Side-chain substitutions in an antibody Fv modelled against a small acid-soluble spore protein

The starting design is an antibody Fv that sits against a largely helical, highly charged surface of an alpha/beta-type small acid-soluble spore protein from a Bacillota bacterium. All structures here are computed, and each substitution's effect is deduced from the modelled interface rather than measured. Residues are numbered sequentially along each chain.

Target sequence: MAKGRHVYPKARAAMERFKEEVADEMGLLDKANSIGWDNMTTKEAGLVGGEMVRRLIKKAEKDLET

Starting design: VH: EVQLQQSGAELVKPGASVKLSCTASGFPYPPRSTHWVKQRPEKGLEWIGRITTKYRNKKYDPKFQDKATITADTSSNTAYLQLSSLTSEDTAVYYCAGKRFGSLDYWGQGTTLTVSS VL: DIQMTQSPASLSASVGETVTITCRASGNIDERLAWYQQKQGKSPQLLVYNADILPDGVPSRFSGSGSGTQYSLKINSLQPEDFGSYYCQHHKYGEWTFGGGTKLEIK

Antibody residues are labelled heavy or light; unlabelled residues belong to the target. Heavy Lys99, Arg50, Lys59 and Lys54 form salt bridges with Glu21, Asp24, Asp30 and Glu51, respectively. Heavy Arg32, Thr52 and Tyr55 gather around Glu25. Light Arg32 and Lys92 pair with Glu20, while light Asn50 rests against Arg17. Each variant is made from, and compared with, the baseline, meaning the best design so far.

Heavy Y55S/G102T is predicted to impair binding. Heavy Tyr55 covers Glu25 and Met26 in the baseline, and heavy Gly102 grazes Glu21. Losing the ring or crowding the glycine site could be responsible, but the variant cannot be placed reliably on the target.

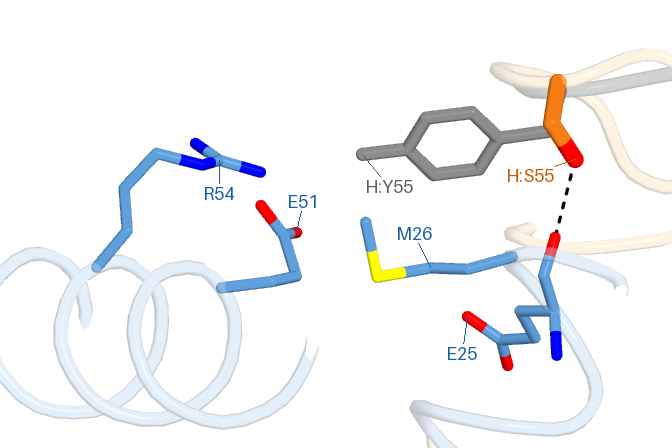
Heavy Y55S beside Glu25, Met26, Glu51 and Arg54, with the old side chain gray, the new one orange and target residues blue. Only one of the repeated predictions is pictured each time, with dashes for its possible hydrogen bonds; a bond that most other predictions lack is treated as absent in the text.

Light I53N is predicted to leave binding about the same. Neither isoleucine nor asparagine makes lasting contact from this CDR-L2 position, and the baseline is kept.

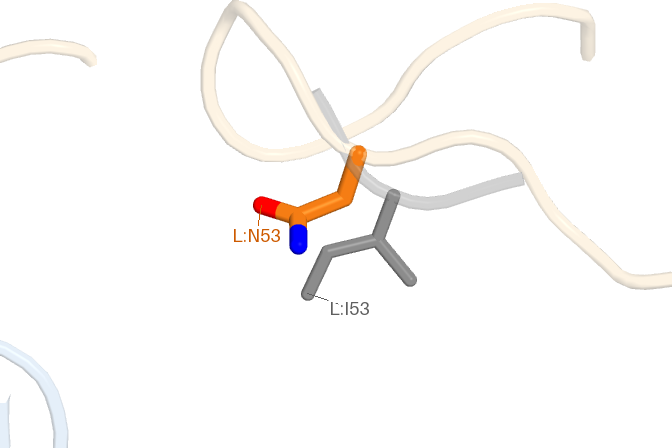
Light I53N, with no target residue near enough to draw.

Heavy Y29D with light R32Y is expected to bind much as the baseline does, and is not retained. Heavy position 29 stays clear of the target. Light Tyr32 packs against Arg17 and Glu20, replacing the salt bridge to Glu20 with a hydrogen bond. Relief from repulsion by Arg17 may offset the lost charge pair.

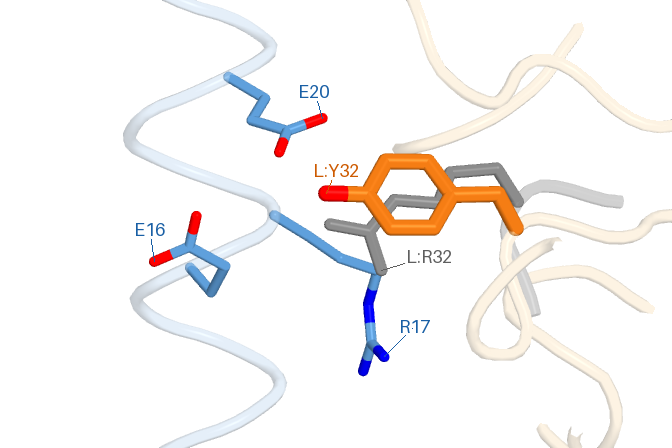
Light R32Y with Glu16, Arg17 and Glu20.

Combining heavy Y55F with light W96R is predicted to improve binding, and both enter the baseline. Heavy Phe55 keeps the packing on Glu25 and Met26 and adds Glu51, suggesting that the ring suffices without its hydroxyl. Light Arg96 brushes the oppositely charged Asp30, whereas tryptophan made no stable contact. Either change could supply the gain.

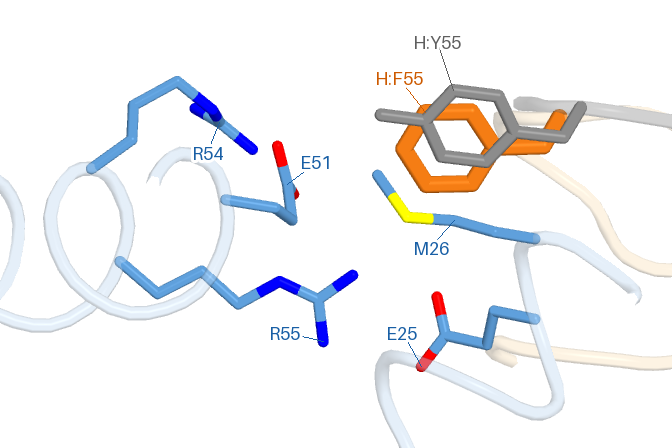
Heavy Y55F among Glu25, Met26, Glu51, Arg54 and Arg55.

The light N50Y variant is expected to be a stronger binder and becomes the baseline. Like asparagine, tyrosine lies against Arg17, but it also hydrogen-bonds to Glu21. These target residues are one helical turn apart, and tyrosine plausibly suits both, offering an aromatic face to the arginine and a hydroxyl to the carboxylate.

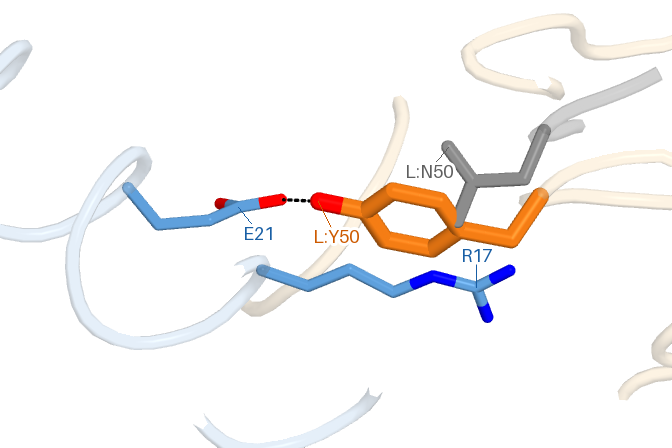
Light N50Y with Arg17 and Glu21.

Heavy P31Y/R100L is predicted to impair binding severely. Neither original residue holds a steady contact, nor does the new leucine. Heavy Tyr31 reaches Met26 and Glu51 and makes a backbone hydrogen bond with Arg55, but the Fv shifts and heavy Arg32 leaves Glu25 and Arg55. The new contacts apparently fail to compensate for the rearrangement.

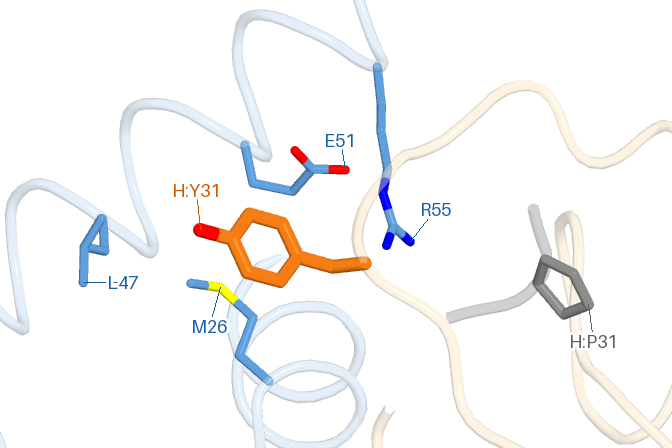
Heavy P31Y with Met26, Leu47, Glu51 and Arg55, the old binder laid onto the new pose.

With light Y50R, the Fv is expected to be a much weaker binder. The tyrosine's packing on Arg17 and hydrogen bond to Glu21 both disappear, and a positive charge now sits near Arg17. Repulsion probably compounds the loss of the ring, despite a new salt bridge between heavy Lys99 and Glu25.

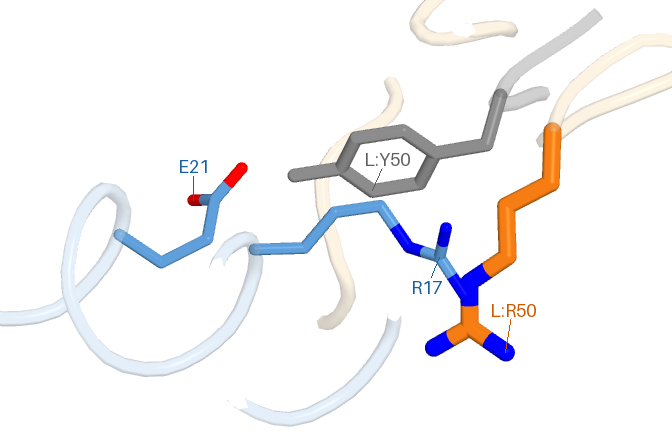
Light Y50R beside Arg17 and Glu21.

Heavy R32S/R50L is predicted to impair binding greatly. In the baseline, heavy Arg32 lies against Glu25 and Arg55, while heavy Arg50 grips Asp24 through a salt bridge and a hydrogen bond to its backbone. No dependable pose emerges for the variant. Removing two positive charges from this acidic stretch is a likely cause, though their separate costs are unknown.

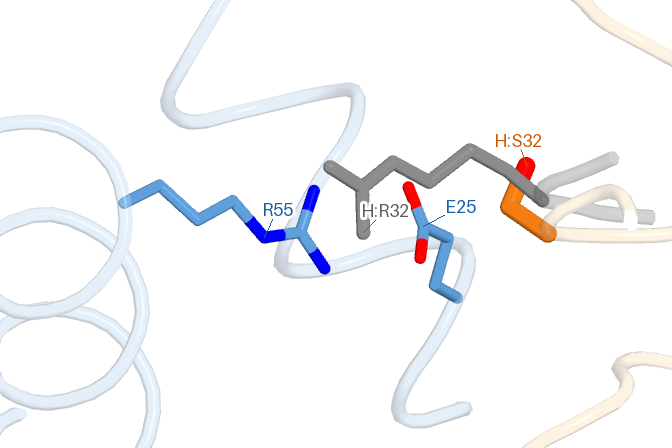
Heavy R32S with Glu25 and Arg55, the variant laid onto the earlier design's pose.

A much weaker binder is expected from heavy N57F/G102L. Heavy Phe57 meets Met26 and Gly27 just as asparagine did, and heavy Leu102, like glycine, only skims Glu21. The extra bulk therefore finds no new partners. Elsewhere, light Tyr50 loses its hydrogen bond to Glu21 and heavy Arg32 its packing on Arg55, which may account for the decline.

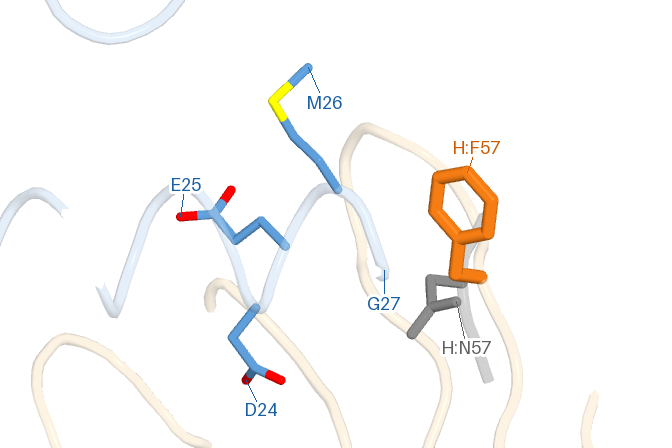
Heavy N57F near Asp24, Glu25, Met26 and Gly27.

Heavy P30T/P31Y is predicted to improve binding, and the pair is carried forward. Neither CDR-H1 position steadily touches the target before or after. Instead, heavy Tyr29 gains packing on Lys58 and heavy Phe101 on Arg17 and Phe18, while heavy Asn57 leaves Met26 and Gly27. Replacing two rigid prolines may let the loops settle differently.

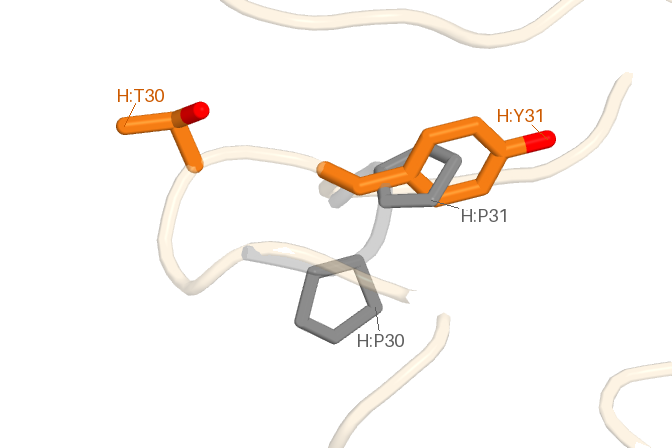
Heavy P30T/P31Y, the old binder laid onto the new pose, with no target residue near enough to draw.

Pairing heavy R100L with light Y50N is predicted to impair binding sharply. Light Asn50 still meets Arg17 but lacks the hydrogen bond to Glu21, and heavy position 100 trades a glancing contact with Glu21 for one with Arg55. The Fv shifts, again drawing heavy Arg32 off Glu25 and Arg55. Both shifted variants combine heavy Leu100 with heavy Tyr31, so the arginine may help hold the orientation.

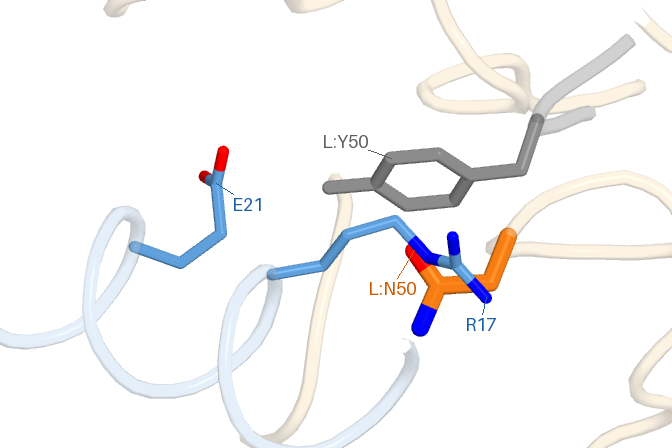
Light Y50N with Arg17 and Glu21.

The heavy R100L/G102L variant is expected to be a far weaker binder. Both CDR-H3 positions border Glu21 in the current baseline, the arginine loosely and the glycine through a backbone hydrogen bond. Two leucines seem ill suited to this charged spot, but the pose is too uncertain to show their contacts.

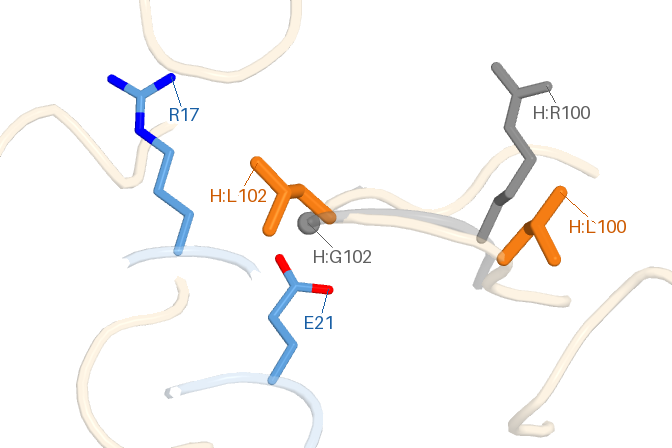
Heavy R100L/G102L near Arg17 and Glu21, the variant laid onto the earlier design's pose.

For heavy T52A/G102L, binding is predicted to be strongly impaired. Heavy Ala52 still packs on Glu25 but cannot hydrogen-bond to its backbone. Heavy Leu102 touches Glu20, Glu21, Asp24 and Leu29, yet the glycine's hydrogen bond is gone, as is the salt bridge from heavy Lys99 to Glu21. Greasy bulk among carboxylates appears a poor exchange for these polar bonds.

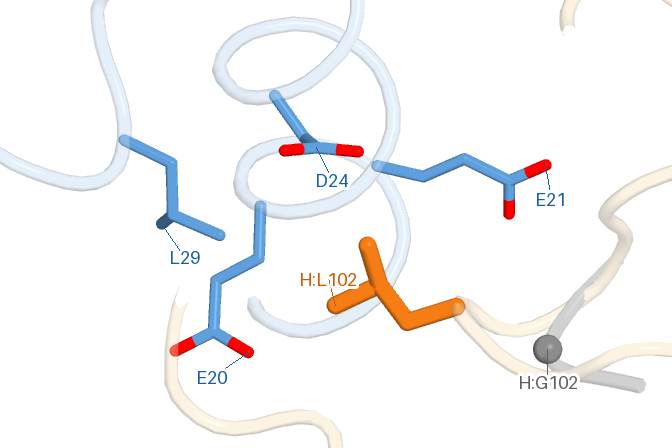
Heavy G102L among Glu20, Glu21, Asp24 and Leu29.

Heavy R56G/K99I is expected to yield a much weaker binder. Heavy position 56 has no persistent contact in either form, whereas isoleucine at heavy 99 gives up the salt bridge to Glu21 and finds no replacement. Heavy Lys54 and Phe55 also stop packing on Glu51. The lost charge pair is a plausible cause, but the glycine may contribute.

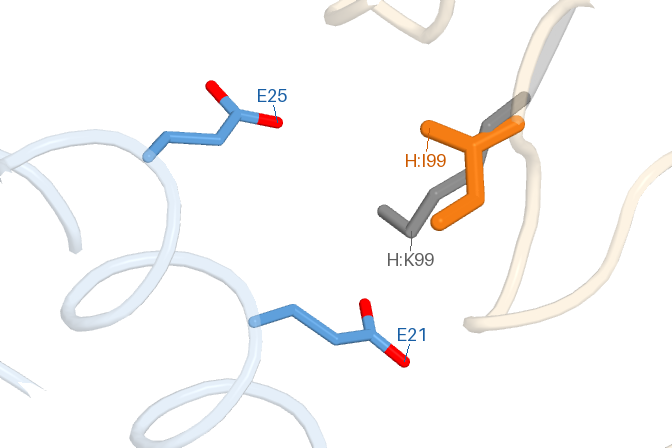
Heavy K99I with Glu21 and Glu25.

Heavy R56G with light D30G is predicted to impair binding substantially. Neither position steadily engages the target before or after, so direct contacts do not explain the result. Neighbouring light Glu31 does lose a salt bridge to Arg17, and the glycines may loosen loops that position other residues.

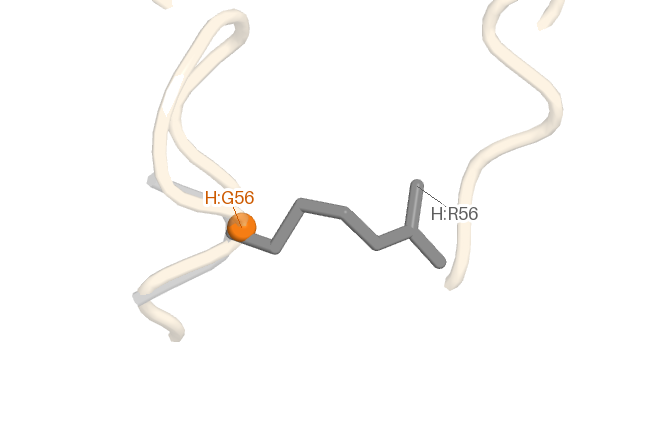
Heavy R56G, with no target residue near enough to draw.

Heavy T52A alone is expected to make a far weaker binder. Packing on Glu25 survives, but the hydrogen bond to its backbone goes with the hydroxyl. Heavy Lys99 switches from Glu21 to Glu25, and heavy Phe101 leaves Arg17. This small polar residue thus seems to keep distant parts of the interface aligned.

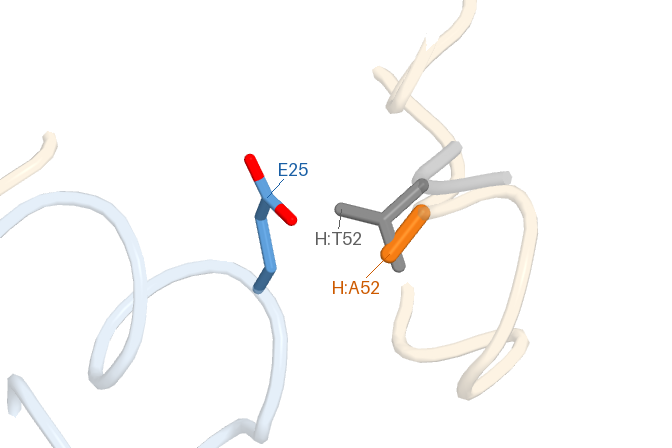
Heavy T52A against Glu25.

Light Y50N by itself is predicted to impair binding heavily. Asparagine retains contact with Arg17 but not the hydrogen bond to Glu21, and heavy Phe101 withdraws from Arg17, Phe18 and Glu21. The tyrosine may also support that neighbouring ring, which would explain why its removal now costs more than its introduction gained.

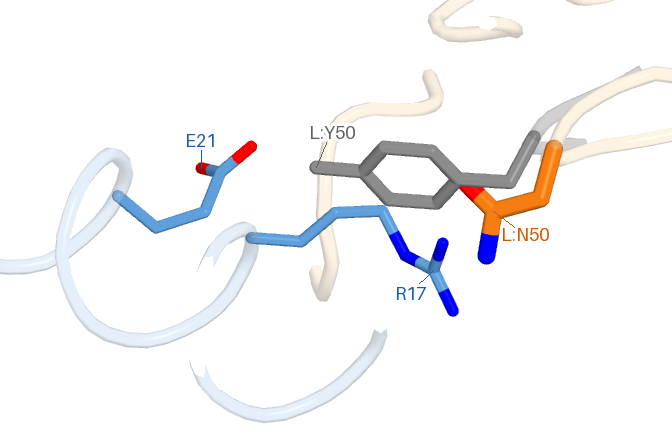
Light Y50N beside Arg17 and Glu21.

The single substitution heavy G102L is expected to give a much weaker binder. The backbone hydrogen bond to Glu21 is lost, and leucine makes no consistent contact in return. Every variant with threonine or leucine here fares worse than its baseline, suggesting that CDR-H3 needs glycine's small size or conformational freedom to approach the helix.

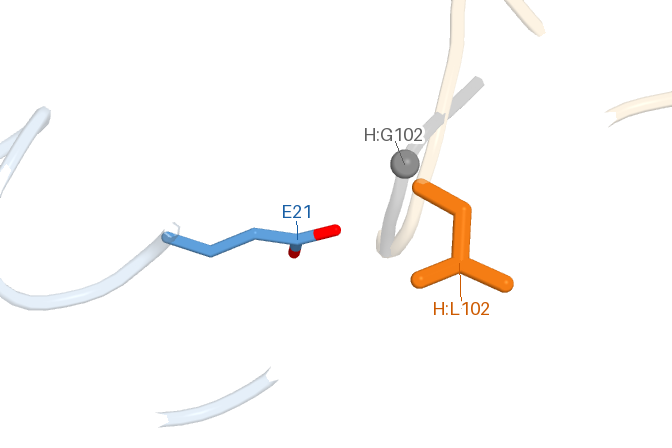
Heavy G102L with Glu21.

The best design overall carries heavy P30T/P31Y/Y55F and light N50Y/W96R. It is expected to be a much stronger binder than the starting Fv, although its interface is modelled with only moderate confidence.

Final design: VH: EVQLQQSGAELVKPGASVKLSCTASGFPYTYRSTHWVKQRPEKGLEWIGRITTKFRNKKYDPKFQDKATITADTSSNTAYLQLSSLTSEDTAVYYCAGKRFGSLDYWGQGTTLTVSS VL: DIQMTQSPASLSASVGETVTITCRASGNIDERLAWYQQKQGKSPQLLVYYADILPDGVPSRFSGSGSGTQYSLKINSLQPEDFGSYYCQHHKYGERTFGGGTKLEIK

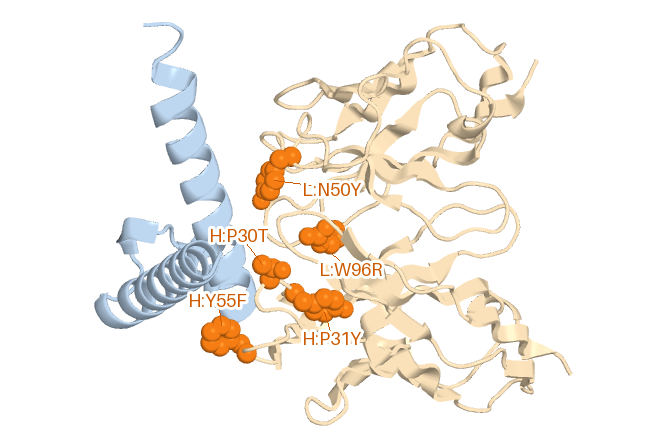
The final complex, with the target pale blue, the binder pale orange and side chains that differ from the start as orange spheres.

The predictions favor a binder that meets the helix from Arg17 to Met26 with aromatic rings and well-placed polar groups. Single substitutions give the clearest support to tyrosine at light 50, spanning Arg17 and Glu21, threonine at heavy 52, bonding to the Glu25 backbone, and glycine at heavy 102, beside Glu21. Evidence from paired changes supports positive side chains at heavy 32, 50 and 99, facing Glu25, Asp24 and Glu21, and phenylalanine at heavy 55, over Met26. Replacing the prolines at heavy 30 and 31 is favored too, and accompanies packing of heavy Phe101 on Arg17 and Phe18. The models disfavor arginine at light 50, bulk at heavy 102, and aliphatic replacements for the basic residues facing the acidic stretch. They also caution against introducing glycine into the binding loops, even at positions that do not touch the target.